# A minibinder against a DUF7669 domain-containing protein

The surface that the binder covers on this DUF7669 domain-containing protein from Deinococcus sedimenti centres on a helix bearing methionine, tyrosine and small polar side chains. Beside it lie a strand and loop presenting two arginines. The binder is a helical protein of 68 residues.

Target sequence: MMHSHTLILEVMLALHAAGEVPFRASDVYRVLQQRSAPYKEMSVRTSIYSQTLTLKGGELIALQRIGRGTYQVADPDAAHAALQAAQQSG

Starting binder sequence: SVERDLRESLADAGLELLRREIRTSPREAARHINSMVSATREKEGEPAAREARRFFGRLAAEVRRAAQ

Computed backbone of the complex, before any changes:
Amino acid sequence: MMHSHTLILEVMLALHAAGEVPFRASDVYRVLQQRSAPYKEMSVRTSIYSQTLTLKGGELIALQRIGRGTYQVADPDAAHAALQAAQQSG
Amino acid sequence: SVERDLRESLADAGLELLRREIRTSPREAARHINSMVSATREKEGEPAAREARRFFGRLAAEVRRAAQ
Repeated sequence: MMHSHTLILEVMLALHAAGEVPFRASDVYRVLQQRSAPYKEMSVRTSIYSQTLTLKGGELIALQRIGRGTYQVADPDAAHAALQAAQQSG
Repeated sequence: SVERDLRESLADAGLELLRREIRTSPREAARHINSMVSATREKEGEPAAREARRFFGRLAAEVRRAAQ
């Protein structure tokens, strides 16, 4: 039933495509609110932290923290591949 | 360090949200803390997860002290 990590990754990719480089965790929360997603801000921040670790794995650094609460999509192709993999498992 | 990564990921705003959640909704706070500790364990191993748990323990103790 978990779709929050997938949707949060999708929002980060959308922010990147819109030229929001870098973006803040609060920006991700704001977009989710606009989409009426029922996630608390703390849940969003927790997910971003976890995905930063997951997408950092080994030699793939697709999502990168570059400052306090500030991120960028460093490798969009790797991030899209992770998103597709997550969607296909659903 | 794990503590530094957590502080920088949460930033001041996220730490304040977590402090508030520890006071007002401790089951929710525990859920978020456990999720972050579990992600740290999965990717960086048990020693890192212990560091993360210690950090959140100190944070929770600070919150309880300040509420007095």

At the outset, the binder's first helix and the turn after it meet target Tyr49, Arg65 and Arg68. Its second helix rests on target Glu41 and Met42, and its third follows the target helix from Met42 to Thr54. Every structure here is computed, and every gain or loss is an estimate rather than a measurement. Each step makes its swaps in the running best, initially the starting binder, and is compared with it.

1. The swaps are A11T and A39L. Their predicted effect on affinity is strongly detrimental. Binder Ala11, in the turn, lies against target Arg68, and binder Ala39, in the third helix, against Ser50. The variant has no reliable pose. Either larger side chain may fit poorly, but the two cannot be judged separately.

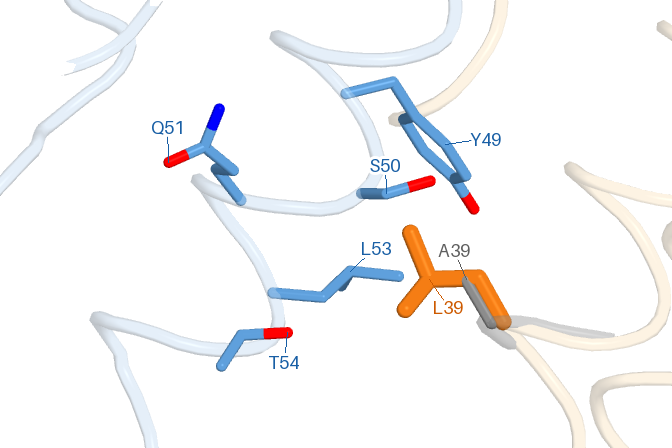
A39L, overlaid on the earlier pose near target Tyr49, Ser50 and Thr54, with the old side chain gray, the new one orange and target residues blue. Each close-up shows one of several predicted models, with close polar atoms joined by dashes; the text follows the consensus of the predictions, so the two can differ.

2. Given L6K and L17Y, the model would expect greatly diminished binding. Binder Leu6, in the first helix, covers target Tyr49, while Leu17, in the second, leans on target Glu41. No convincing complex forms. Lysine may be a poor substitute for a nonpolar contact, or tyrosine too bulky.

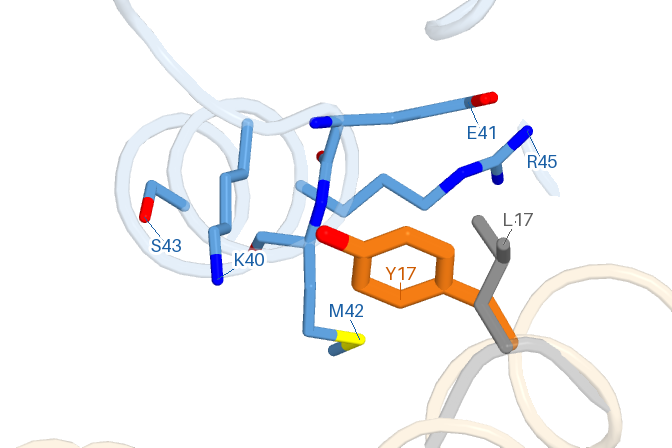
L17Y, overlaid on the earlier pose near target Glu41, Met42 and Arg45.

3. On this prediction, E8D, S25Q and S35Y would make binding stronger. Binder Asp8 keeps the glutamate's contacts, including a salt bridge to target Arg65 and a backbone hydrogen bond to Gly69. In a binder loop, Gln25 reaches target Lys40, where serine had no lasting partner. Binder Ser35 only grazed target Thr46 and Ser50; Tyr35 presses against both and His5, hydrogen bonding to His5 and Ser50. The added reach plausibly helps, though no swap is tested alone. All three enter the running best.

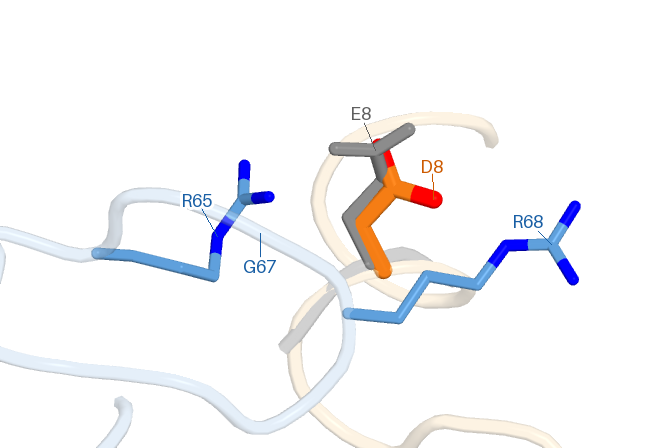
E8D beside target Arg65, Gly67 and Arg68.

4. According to the prediction, D5T, L17D and T40V make the binder much worse at holding the target. Threonine cannot replace binder Asp5's salt bridge to target Arg65, and valine lacks the hydroxyl with which binder Thr40 bonds to target Tyr49. Asp17 would also place negative charge near target Glu41. Any of these could contribute, and the pose becomes uncertain.

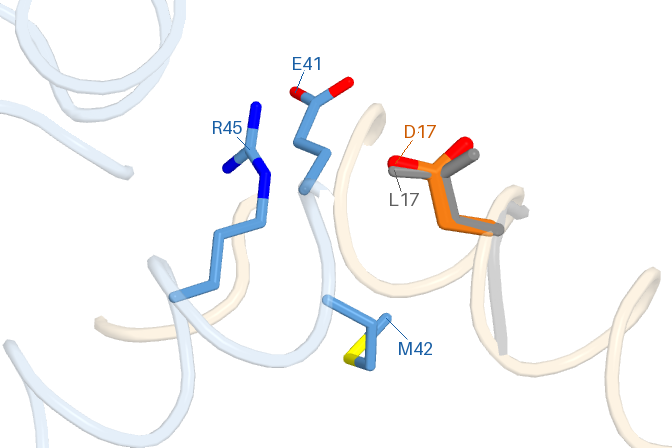
L17D, overlaid on the earlier pose near target Glu41, Met42 and Arg45.

5. D8E and L17E, within the binding region, are predicted to disfavor binding. Binder Glu8 retains its links to target Arg65 and Gly69 but loses contact with Arg68. Binder residue 17 shifts from target Glu41 to Met42, perhaps because the two glutamates repel.

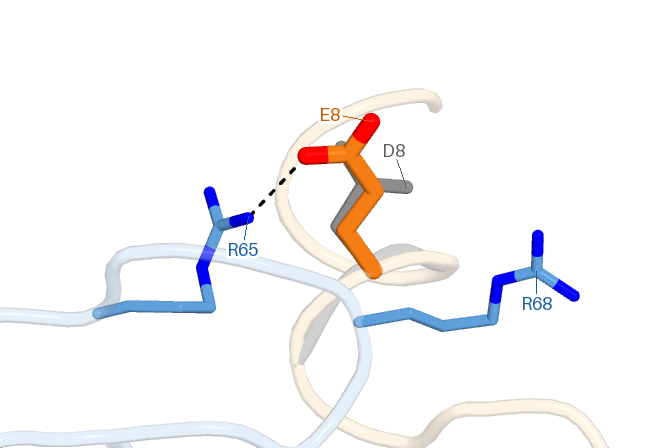
D8E beside target Arg65 and Arg68.

6. For S9L, D12W and Y35N, the computed effect on affinity is severely detrimental. Leucine removes the hydroxyl of binder Ser9, which hydrogen bonds to target Arg65. Tryptophan replaces an acid lying just within reach of target Arg68, and asparagine gives up the ring spanning target His5, Thr46 and Ser50. With no dependable pose, the blame cannot be divided.

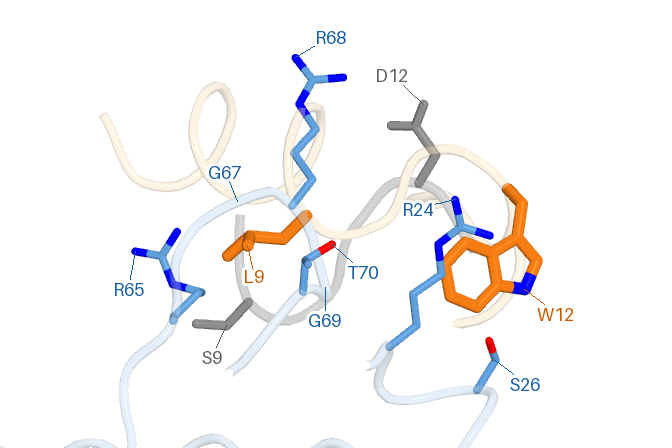
S9L and D12W, overlaid on the earlier pose near target Arg24, Arg65 and Arg68.

7. Given L17I and E21F, the model would expect sharply reduced binding. Binder Leu17 and Glu21, a helical turn apart, rest on target Glu41 and Met42 respectively. Phenylalanine might seem a good partner for methionine, yet the variant finds no settled placement. The earlier contacts do not explain why.

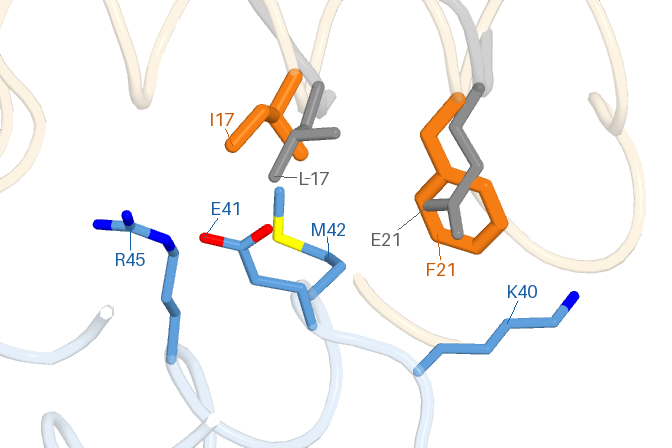
L17I and E21F, overlaid on the earlier pose near target Lys40, Glu41 and Met42.

8. On this prediction, S9Q and Y35F would make binding far weaker. Binder Gln9 gains hydrogen bonds to target Thr52 and Tyr71 but loses serine's bond to Arg65. Binder Phe35 keeps the ring's packing while forfeiting both hydrogen bonds, to target His5 and Ser50. The new bonds apparently do not make up for the old, suggesting that at least one of the two hydroxyl-bearing residues matters.

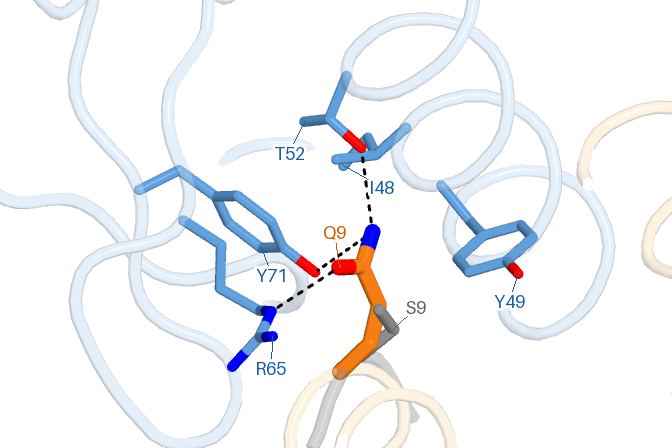
S9Q among target Tyr49, Thr52, Arg65 and Tyr71.

9. According to the prediction, G14Q and T40P leave the binder far less able to hold the target. Binder Gly14 just brushes target Met42 and Arg45, where a side chain may lack room. Proline would remove binder Thr40's hydrogen bond to target Tyr49 and could distort the third helix. No credible pose emerges.

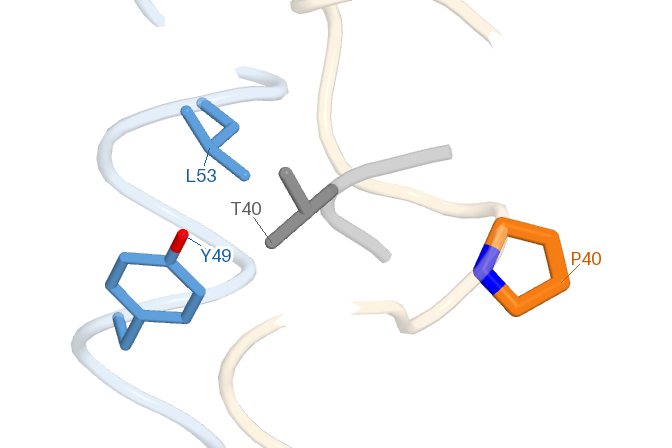
T40P, overlaid on the earlier pose near target Tyr49 and Leu53.

10. H32F and T40L, both in the third helix, are predicted to disfavor binding. Binder Phe32 still meets target Met42 and Ser43 but loses histidine's hydrogen bond to Ser43 and its contact with Thr46. Binder Leu40 trades the hydrogen bond to target Tyr49 for packing against Leu53, and binder Glu21 parts from Met42. Nonpolar contact seems a poor exchange for these polar links.

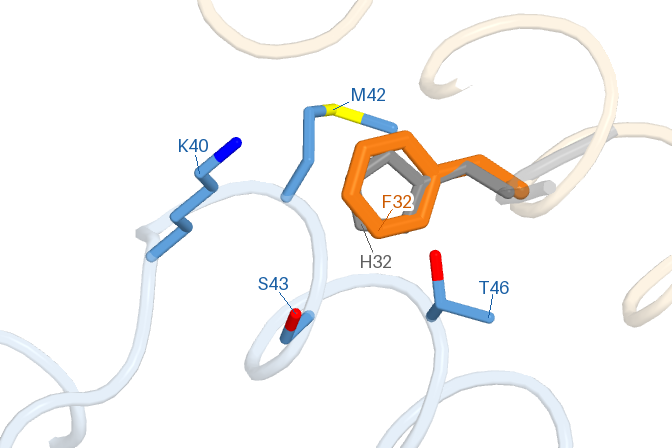
H32F beside target Met42, Ser43 and Thr46.

11. For D5Y and A11S, the expected effect on affinity is detrimental. Binder Tyr5 spreads over target Tyr49, Leu53 and Arg65 but cannot form aspartate's salt bridge. Binder Ser11 only skims target Arg45, Arg68 and Gly69, whereas alanine sat firmly against Arg68. The wider coverage apparently fails to offset these losses.

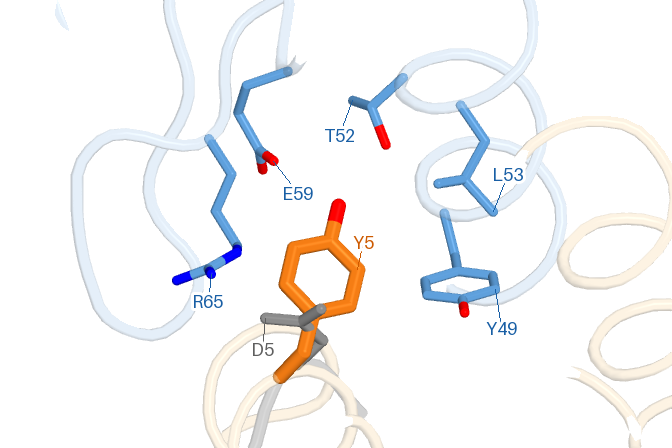
D5Y among target Tyr49, Leu53 and Arg65.

12. Given A11L and E28R, the model would expect much poorer binding. Leucine may crowd the spot where binder Ala11 meets target Arg68. Arginine turns binder Glu28's salt bridge with target Lys40 into a potential repulsion. Both explanations are tentative, since the complex cannot be placed reliably.

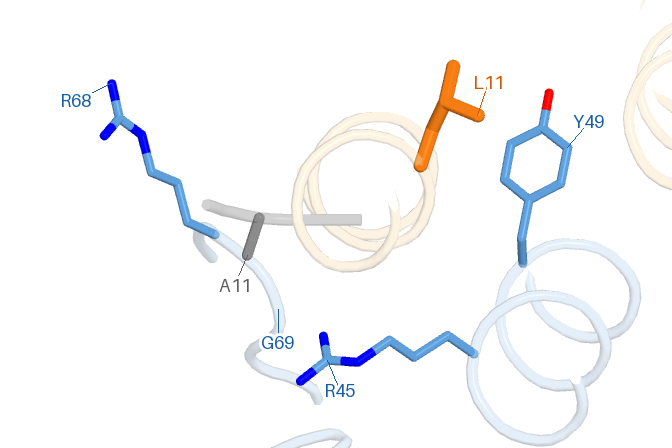
A11L, overlaid on the earlier pose near target Arg45, Arg68 and Gly69.

13. On this prediction, L10M, G14L and K43G would weaken binding greatly. Binder Leu10 touches target Met42 and makes a backbone hydrogen bond with Arg45, and binder Gly14 lies close to both. Glycine at binder position 43 removes the chain covering target Leu53 and Thr54. The pose is unresolved, perhaps through crowding at one end and lost packing at the other.

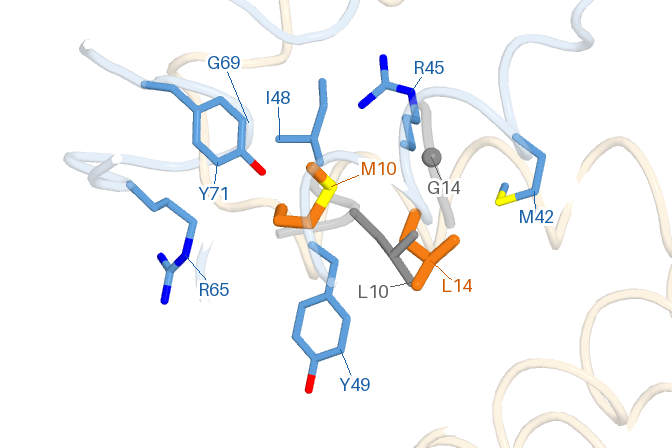
L10M and G14L, overlaid on the earlier pose near target Met42, Arg45 and Tyr49.

14. According to the prediction, G14E and L18V make the binder much worse at holding the target. Binder Leu18 touches target Met42 only lightly, and valine is shorter still. Glutamate at binder position 14 could in principle pair with target Arg45, but no trustworthy pose results. As with glutamine and leucine, space may be lacking there.

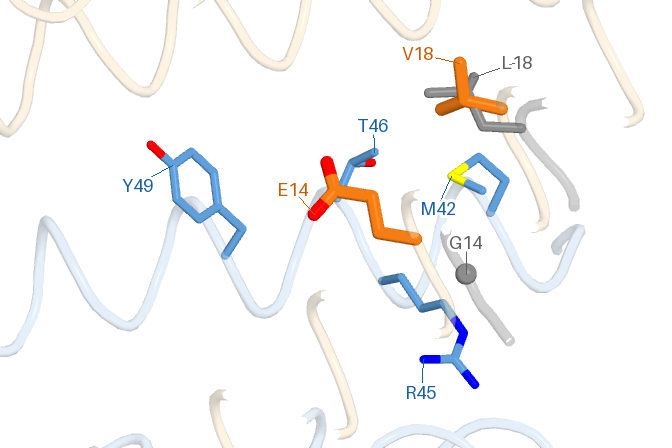
G14E and L18V, overlaid on the earlier pose near target Met42, Arg45 and Thr46.

15. L6P and L17Y are predicted to disfavor binding heavily. Proline would disturb the first helix where binder Leu6 covers target Tyr49, and tyrosine again adds bulk beside target Glu41. The placement is uncertain, and because both Tyr17 variants also replace Leu6, neither position can be singled out.

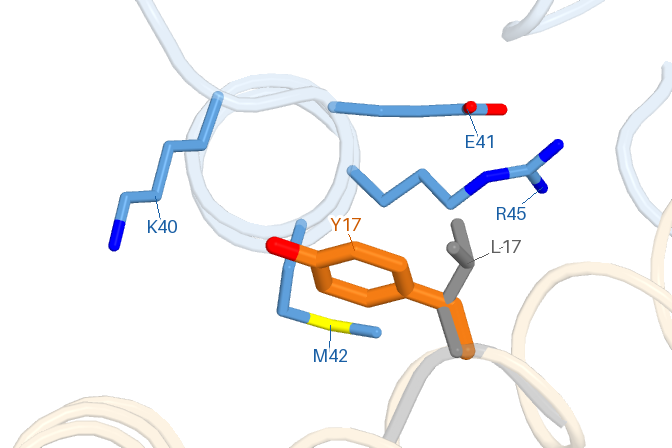
L17Y, overlaid on the earlier pose near target Lys40, Glu41 and Met42.

16. For A13E and K43Q, the computed effect on affinity is beneficial. Binder Ala13, in the second helix, scarcely reached target Arg45; Glu13 forms a salt bridge with target Arg24. Binder Gln43 preserves lysine's packing against target Leu53 and Thr54 without its charge. Both swaps plausibly suit an arginine-rich surface, and both join the running best.

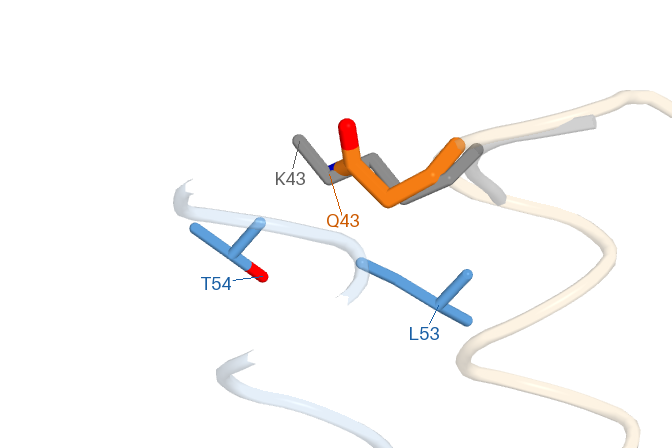
K43Q beside target Leu53 and Thr54.

17. Given L17V and A39I, the model would expect improved binding. Binder Val17 keeps the contacts that leucine now makes with target Glu41 and Met42. Binder Ile39 extends alanine's contact with target Ser50 to Tyr49 and Thr54, which may outweigh the loss of binder Leu10's backbone hydrogen bond to Arg45. The earlier setback with A39L could therefore reflect leucine's shape or the accompanying A11T. Both new swaps are kept.

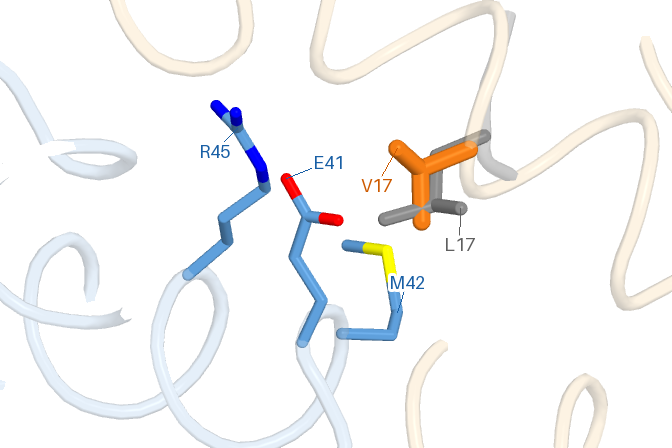
L17V beside target Glu41, Met42 and Arg45.

This last variant is the best overall. It carries E8D, A13E, L17V, S25Q, S35Y, A39I and K43Q, has a confidently modelled interface, and is predicted to bind far better than the starting binder.

Final binder sequence: SVERDLRDSLADEGLEVLRREIRTQPREAARHINYMVSITREQEGEPAAREARRFFGRLAAEVRRAAQ

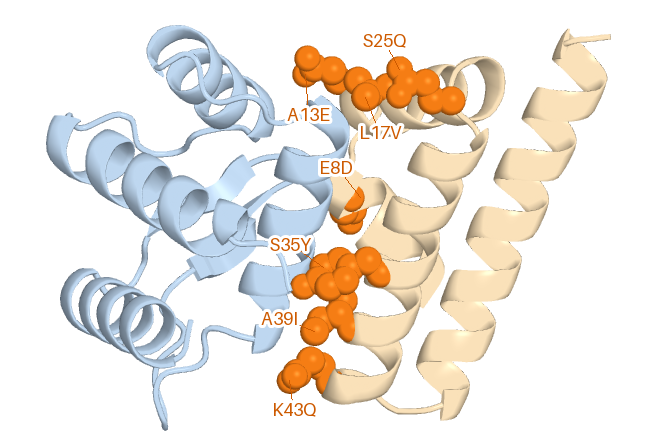
The final complex, with the target pale blue, the binder pale orange and the side chains that differ from the start as orange spheres.

The predictions favor acids facing this target's arginines, although no position was tested alone. Binder Asp5 and Asp8 pair with target Arg65, and Asp12 with Arg68. In the final model, binder Glu13 pairs with target Arg45 in place of Arg24, despite lying near Glu41.

Along the target helix, the predictions favor packing combined with specific hydrogen bonds. Binder Leu6, Met36 and Ile39 cover target Tyr49, compact Val17 meets Glu41 and Met42, and Gln43 rests on Leu53 and Thr54. Binder Tyr35 bonds to target His5 and Ser50, Ser9 to Arg65, Gln25 to Lys40, His32 to Ser43, and Thr40 to Tyr49.

On the same computed evidence, the changes to avoid in the binder are enlarging Ala11 or Gly14, placing an acid or aromatic ring at position 17, putting proline in the helices, and trading salt bridges or hydrogen bonds for nonpolar bulk.